The target is a nuclear transport factor 2 family protein from Flavobacterium.

Target sequence: MKIIIKFRFPMSNTIPRTHQDVILQAEIELLKALTNNDKELLEKVIHEDIVYTNENGETFIGRNKLQINDMKVMNITFLEILEREINIFNNVAIVNTLEKRDGTFLGIAFKANYRVTRTWKFYGKRWLLIAASTVLI

Starting nanobody, numbered sequentially along the chain: QVQLQESGGGLVQPGGSLRLSCAASGDIFNIYAMGWYRQSPGKQRELVATILDDGRIYHVYSVKGRFTISRENAKNAWYLQMNSLKPEDTGVYYCHAVNDDGVPSWGQGTQVTVSS

Predicted starting complex, target first:
């Protein structure tokens, strides 16, 4: 089922979270960790065996291989979600976004829009990111 | 300050090979990434290949299997071996280095032309 999430919830903190709310919170934590270069938070939300394909078609296997681990290589300074769809398949969630990203790559400034697909899997206590891919728009 | 000097560009037919060289001088002790970018007329400069001081390599997919980046630390030099060249590889190739502060240095560029 395809769901577009547009709204913030409500006035009361007693409203139960849905599975979609849990995935949205995981997405927010990830994106905050990316823009703050928060390595500890990245290690809590990204699976150690993640598979990531970047905009150049290069694939990285393993959290310790990601370009975002090294601010000298990749430093995302601004990230805005323009569109988000969350599709949940039992213990797997697939999120597709249109994102605007600003930053530097190997010392070169960039500002661009990306179509991103992220795959999350539930591991008993939390959802972890297990795959992601980006396409430059 | 880091000074970079490219050599090895030229005219070559499709399917041919070239080897680009870059020599670094000046404040070379904090260079942590070194590589090559290219620019075709009317287009933005794009990554070709970069090698880091820890051996990690990044490259654009279109050159995978055809281009090989290497370095020779004793000479403060790095190289781009370009095989199976195609007309779309035509452009000005810039030697590139990044220091520990993330500041890039560029060479003047060398023309590579792939044409029959």
């Amino acid at each position: 089922m395809k769901i577009i999430i547009k709204f913030r919830f409500p006035m009361s903190n007693t409203i139960p979270r849905t599975h979609q709310d849990v995935i949205l919170q995981a997405e927010i934590e990830l994106l905050k960790a990316l823009t703050n270069n928060d390595k500890e938070l990245l290690e809590k939300v990204i699976h150690e065996d993640i598979v990531y394909t970047n905009e150049n078609g290069e694939t990285f296997i393993g959290r310790n291989k990601l370009q975002i681990n090294d601010m000298k290589v990749m430093n995302i300074t601004f990230l805005e979600i323009l569109e988000r769809e969350i599709n949940i398949f039992n213990n797997v969630a697939i999120v597709n976004t249109l994102e605007k990203r600003d930053g530097t790559f190997l010392g070169i400034a960039f500002k661009a829009n990306y179509r991103v697909t992220r795959t999350w899997k539930f591991y008993g206590k939390r959802w972890l990111l297990i795959a992601a891919s980006t396409v430059l728009i | 300050q880091v000074q970079l000097q490219e050599s090895g560009g030229g005219l070559v037919q499709p399917g041919g090979s070239l080897r680009l060289s870059c020599a670094a001088s000046g404040d070379i002790f904090n260079i942590y990434a070194m590589g090559w970018y290219r620019q075709s007329p009317g287009k933005q400069r794009e990554l070709v290949a970069t090698i880091l001081d820890d051996g990690r390599i990044y490259h654009v997919y279109s050159v995978k299997g055809r281009f090989t980046i290497s370095r020779e630390n004793a000479k403060n030099a790095w190289y781009l071996q370009m095989n199976s060249l195609k007309p779309e590889d035509t452009g000005v190739y810039y030697c590139h280095a990044v220091n520990d502060d993330g500041v890039p240095s560029w060479g003047q560029g060398t023309q590579v032309t792939v044409s029959s």

All structures and changes in binding described here come from computation, not from experiment.

## Mutant 1: position 34

The first substitution is methionine 34 to tyrosine, in CDR1, where the methionine has no lasting contact with the target. The mutant ranks better and becomes the current lead. Tyr34 makes no stable contact either, and the binder's His96 loses a hydrogen bond to the backbone of target Leu106, so the contacts leave the gain unexplained.

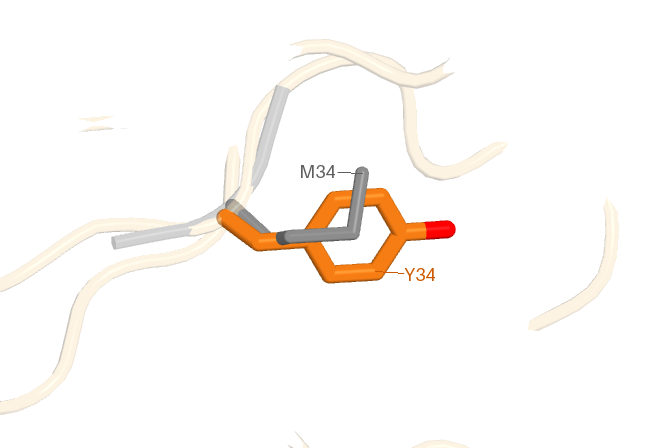
Methionine 34 to tyrosine, with no target residue near enough to draw; close-ups show old side chains in gray, new ones in orange and target residues in blue. Each close-up shows one of several predicted models, with close polar atoms joined by dashes; the text follows the consensus of the predictions, so the two can differ.

## Mutant 2: position 101

Aspartate 101 to serine changes a CDR3 residue with no regular target contact. Predicted affinity holds about level, and the lead stays. Serine also makes no lasting contact, which suggests the charge here matters little.

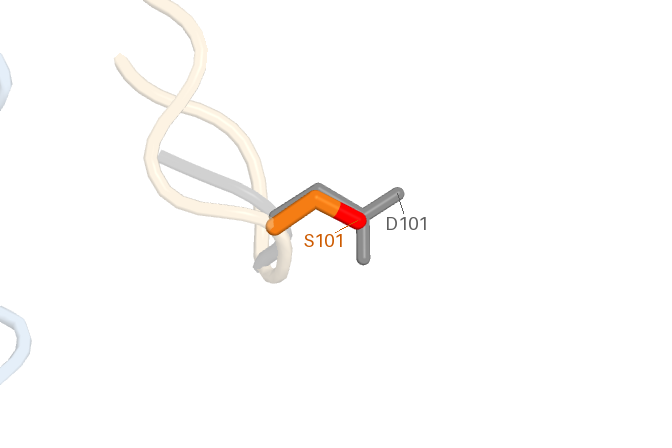
Aspartate 101 to serine, with no target residue in range.

## Mutant 3: position 29

Phenylalanine 29 to serine removes a CDR1 ring that does not engage the target. The substitution is predicted to be tolerated, without displacing the lead. Ser29 is similarly uninvolved, and although the binder's His96 now rests against target Leu106, this brings no evident benefit.

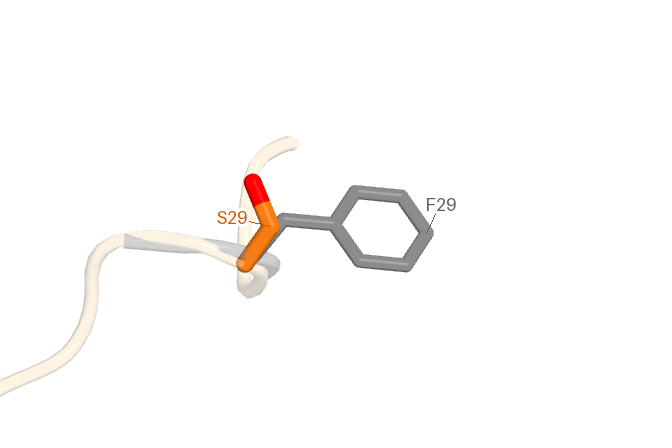
Serine replacing phenylalanine 29, too far from the target for any of its residues to appear.

## Mutant 4: position 32

Next is tyrosine 32 to threonine. In the current lead, this CDR1 tyrosine hydrogen-bonds to Asp70 and lies against Lys72, both in a target loop. Predicted affinity falls sharply. Thr32 only grazes Lys72, and the binder's Asp100 loses its salt bridge to that lysine. Threonine is probably too short to do what tyrosine does, offering a ring to the lysine while reaching the aspartate with its hydroxyl.

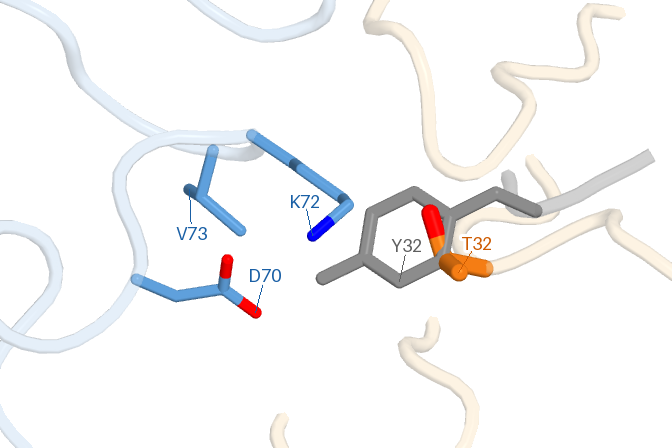
Tyrosine 32 to threonine, beside target Asp70, Lys72 and Val73.

## Mutant 5: positions 50, 56 and 58

This mutant combines threonine 50 to serine, arginine 56 to asparagine and tyrosine 58 to proline, all in CDR2. On the target, Thr50 touches Leu106, Arg56 forms a salt bridge with Asp70, and Tyr58 covers Phe60, Gln67 and Val73. The combination ranks far worse.

Ser50 hardly reaches Leu106 and Asn56 loses the salt bridge. Pro58 keeps Val73 and makes a backbone hydrogen bond to Gln67, but gives up Phe60. The binder's His59 and Tyr61 also lose their backbone hydrogen bonds to target Glu58 and Asn56. Some new packing appears elsewhere, apparently too little to compensate, and no single substitution can be blamed.

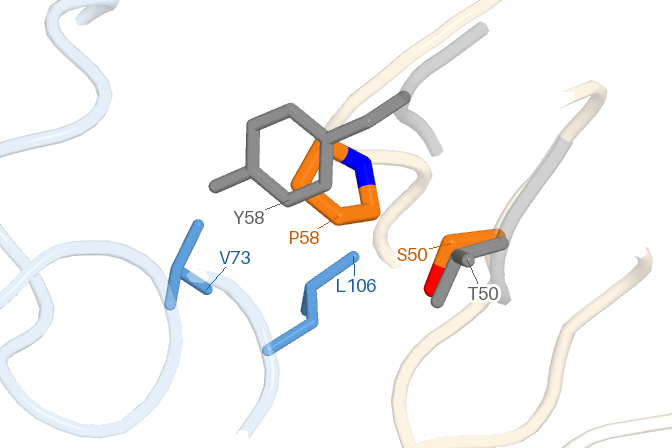
Tyrosine 58 to proline and threonine 50 to serine near target Val73 and Leu106, with the old binder superposed on the new pose.

## Mutant 6: positions 99, 101 and 102

In CDR3, asparagine 99 to aspartate, aspartate 101 to serine and glycine 102 to leucine come together. Only Gly102 touches the target, brushing Gly107. By the model this mutant is more likely to bind, and it becomes the lead.

Asp99 and Ser101 make no lasting contact, but Leu102 lies against target Lys72, and the binder's Ala33 now meets target Leu106. Leucine covering the lysine's hydrocarbon stem is a plausible source of the gain. Ser101 alone was neutral, but the effects of Asp99 and Leu102 are not separated.

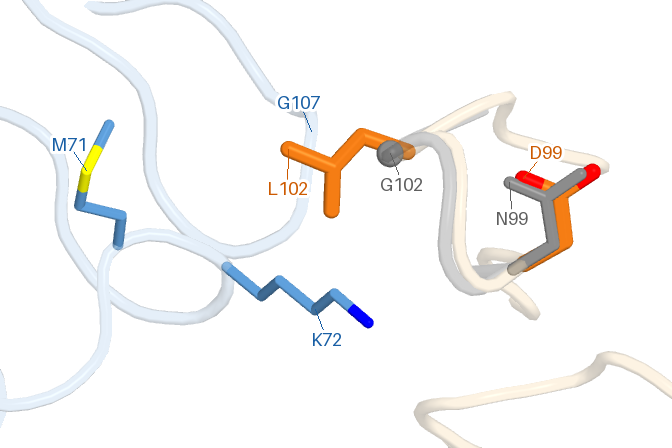
Glycine 102 to leucine and asparagine 99 to aspartate, with target Met71, Lys72 and Gly107.

## Mutant 7: position 102

Leucine 102 to glutamate puts a negative charge on the residue resting against target Lys72. The substitution is predicted to be severely damaging. Glu102 forms no salt bridge and merely skims target Gly107. The binder's Tyr32 trades its hydrogen bond to target Asp70 for one to the Lys72 backbone, and Ala33 leaves target Leu106. Nonpolar contact seems to suit this spot better than an opposite charge.

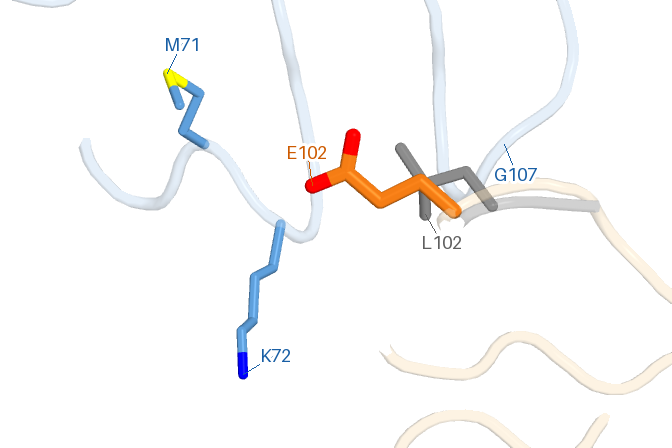
Leucine 102 to glutamate, near target Met71, Lys72 and Gly107.

## Mutant 8: position 100

Aspartate 100 to tryptophan replaces the CDR3 residue that forms a salt bridge with target Lys72. This mutant ranks worse than the lead. Trp100 leans on the lysine instead of pairing with its charge. The cost could come from the lost charge or from the bulky ring, and this mutant alone cannot distinguish them.

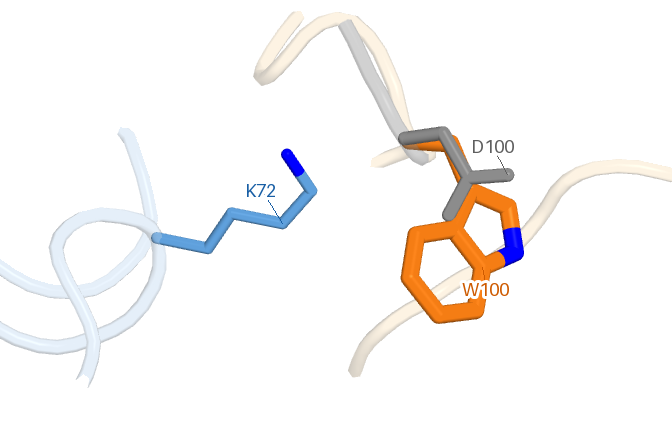
Aspartate 100 to tryptophan, next to target Lys72.

## Mutant 9: positions 50, 52 and 102

Here the substitutions are threonine 50 to methionine, leucine 52 to valine and leucine 102 to tyrosine. On the target, Thr50 meets Leu106, Leu52 lightly touches Val73 and Leu106, and Leu102 rests on Lys72. Predicted affinity falls steeply.

Met50 and Val52 keep the old contacts, Tyr102 adds target Met71, and the binder's Arg56 picks up target Phe60 and Lys65. However, the binder's Ala33 and Leu47 come off target Leu106 and Phe105, and Tyr61 loses its backbone bond to target Asn56. The larger side chains may disturb the overall fit, though their individual roles are unresolved.

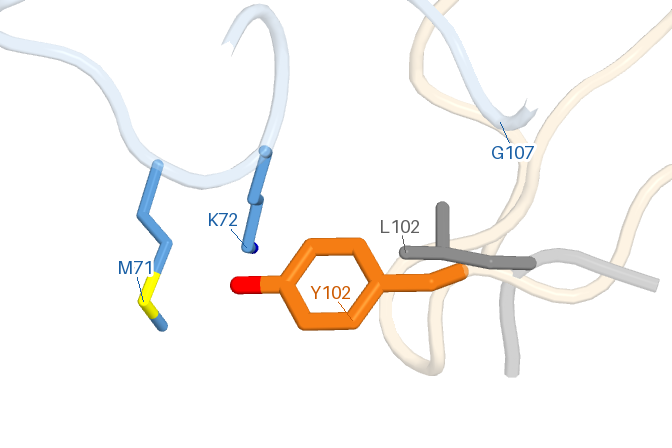
Leucine 102 to tyrosine, with target Met71, Lys72 and Gly107.

## Mutant 10: positions 56, 57 and 102

Arginine 56 to asparagine is paired with isoleucine 57 to valine and leucine 102 to isoleucine. The old residues respectively form a salt bridge with target Asp70, graze target Glu58 and lie on target Lys72. The model finds this mutant much less likely to bind.

Val57 behaves like its predecessor, but Asn56 has no stable partner and Ile102 only brushes Lys72 and Gly107. The binder's Tyr32 again switches to the Lys72 backbone, so both it and position 56 let go of Asp70. That loss, the looser packing at 102, or both could be responsible.

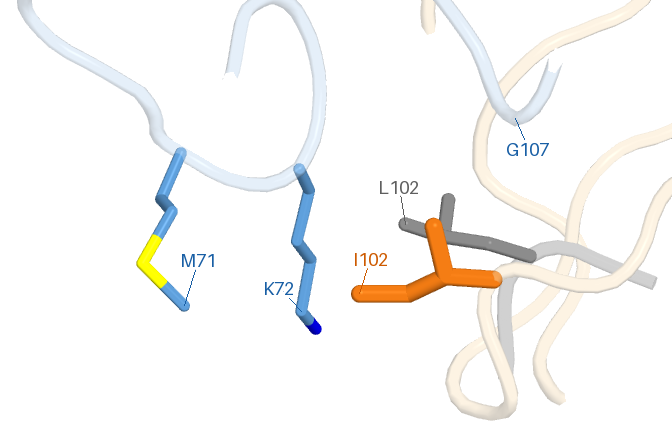
Leucine 102 to isoleucine, beside target Met71, Lys72 and Gly107.

## Mutant 11: positions 32, 58 and 102

This mutant carries tyrosine 32 to phenylalanine, tyrosine 58 to valine and leucine 102 to phenylalanine. On the target, Tyr32 bonds to Asp70 and touches Lys72 and Leu106, Tyr58 spans Glu58, Phe60, Gln67 and Val73, and Leu102 meets Lys72. It ranks far below the lead, and the model cannot place it reliably, so new contacts are unknown. Losing a hydroxyl at 32, losing a ring at 58 and adding bulk at 102 could each contribute.

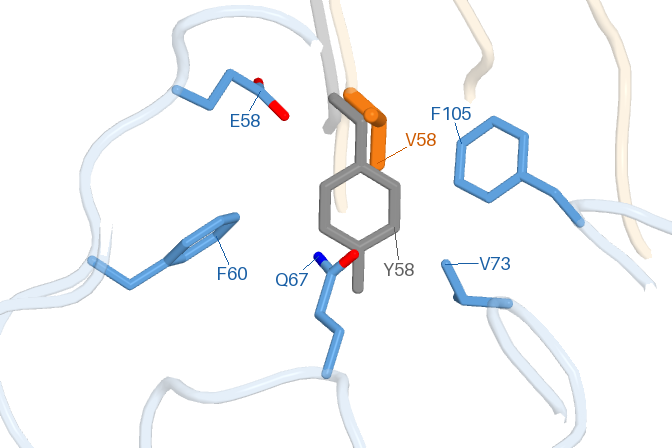
Tyrosine 58 to valine, with target Glu58, Phe60, Gln67, Val73 and Phe105.

## Mutant 12: position 53

Aspartate 53 to asparagine neutralizes a CDR2 residue with no lasting target contact. The substitution is predicted to be advantageous, and this mutant is now the lead. Asn53 makes no stable contact itself, while the binder's Asp100 gains a backbone hydrogen bond to target Lys72. The effect looks indirect, and the contacts do not reveal how it arises.

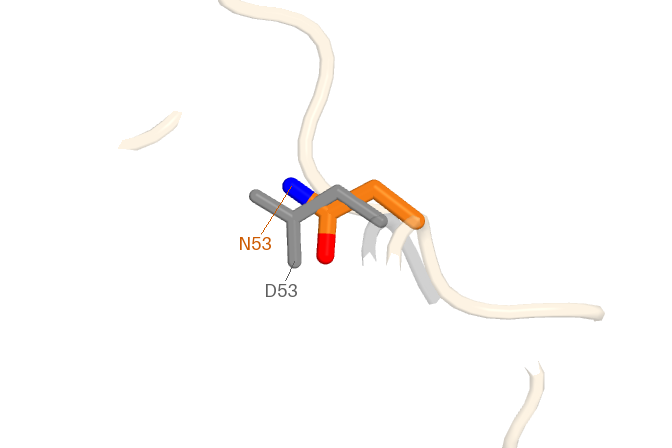
Aspartate 53 to asparagine, with no target residue close enough to show.

## Mutant 13: position 100

Aspartate 100 to threonine alters a residue that now holds target Lys72 by both a salt bridge and a backbone hydrogen bond. The mutant ranks about the same, so the lead is kept. Thr100 scarcely touches the lysine, suggesting that both interactions are dispensable in this lead.

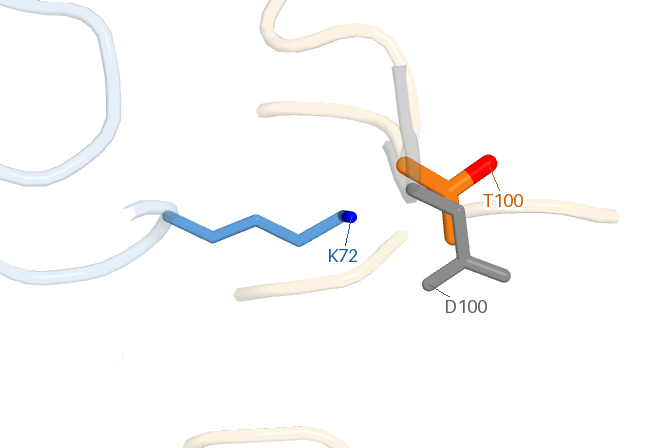
Aspartate 100 to threonine, beside target Lys72.

## Mutant 14: position 100

Aspartate 100 to glycine removes the side chain paired with target Lys72 altogether. Predicted affinity is essentially unchanged, and the lead stands. Gly100 keeps the backbone hydrogen bond. Since both small replacements are tolerated, tryptophan's penalty more likely came from bulk than from lost charge, although it was tested in an earlier lead.

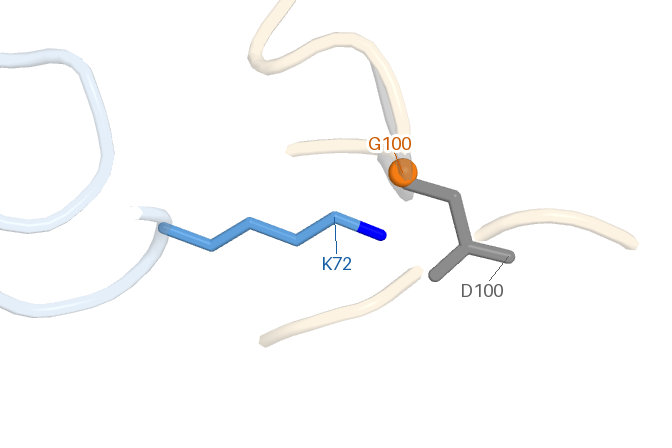
Glycine in place of aspartate 100, with target Lys72.

## Mutant 15: position 58

Tyrosine 58 to glycine strips away the ring lying across target Glu58, Phe60, Gln67 and Val73. The model rates this mutant far less likely to bind and finds no trustworthy pose. As a lone substitution, it shows that the prediction depends heavily on Tyr58. The ring probably anchors this patch, and glycine may also loosen the binder's backbone.

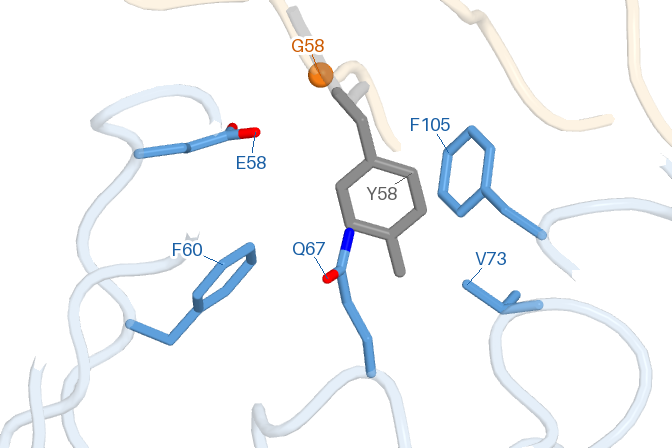
Tyrosine 58 to glycine, with the mutant superposed on the earlier design's pose, near target Glu58, Phe60, Gln67, Val73 and Phe105.

## Mutant 16: positions 32, 58 and 100

Tyrosine 32 to asparagine joins tyrosine 58 to phenylalanine and aspartate 100 to leucine. On the target, Tyr32 engages Asp70, Lys72 and Leu106, Tyr58 covers the patch around Phe60, and Asp100 holds Lys72. Together they are predicted to be highly damaging, with no dependable pose from which to read contacts. Shortening residue 32 was already costly with threonine, so this result does not establish that Tyr58 needs its hydroxyl.

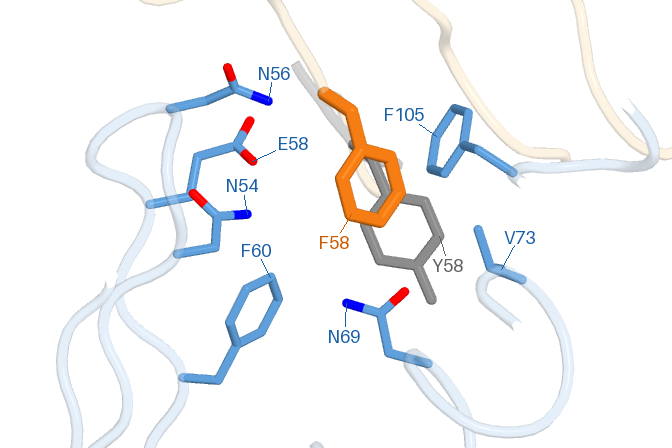
Tyrosine 58 to phenylalanine, with target Asn54, Asn56, Glu58, Phe60, Asn69, Val73 and Phe105.

## The resulting design

The best design is mutant 12, which carries Tyr34, Asn53, Asp99, Ser101 and Leu102. It ranks far better than the start, and its interface is predicted with confidence.

Final sequence: QVQLQESGGGLVQPGGSLRLSCAASGDIFNIYAYGWYRQSPGKQRELVATILNDGRIYHVYSVKGRFTISRENAKNAWYLQMNSLKPEDTGVYYCHAVDDSLVPSWGQGTQVTVSS

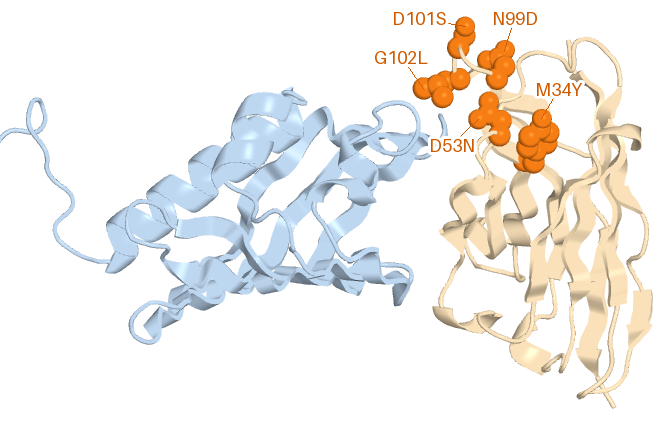
The final complex, with the target pale blue, the binder pale orange and side chains that differ from the start as orange spheres.

The predictions favor keeping two binder tyrosines: Tyr58 across the target's Glu58, Phe60, Gln67 and Val73, and Tyr32 against Asp70, Lys72 and Leu106. At binder position 102 they favor leucine on Lys72. Glutamate fares badly there, as do isoleucine and aromatics, though those were tried only in combinations. Arg56 also looks worth keeping for its salt bridge to target Asp70, but was never changed alone.

The modelled interface further relies on the binder's Ala33, Thr50, Leu52 and Val98 around target Leu106, on Leu47 against Phe105, and on Tyr37, His96 and Trp106 against Ile108. Backbone hydrogen bonds link binder His59 and Tyr61 to target Glu58 and Asn56. These contacts were not tested individually.

Away from direct contact, the predictions favor Tyr34 and Asn53 and tolerate serine at 29 and 101. Position 100 accepts small residues despite the lost salt bridge. What they advise against is bulk at 100, an acid at 102 and shrinking either interface tyrosine.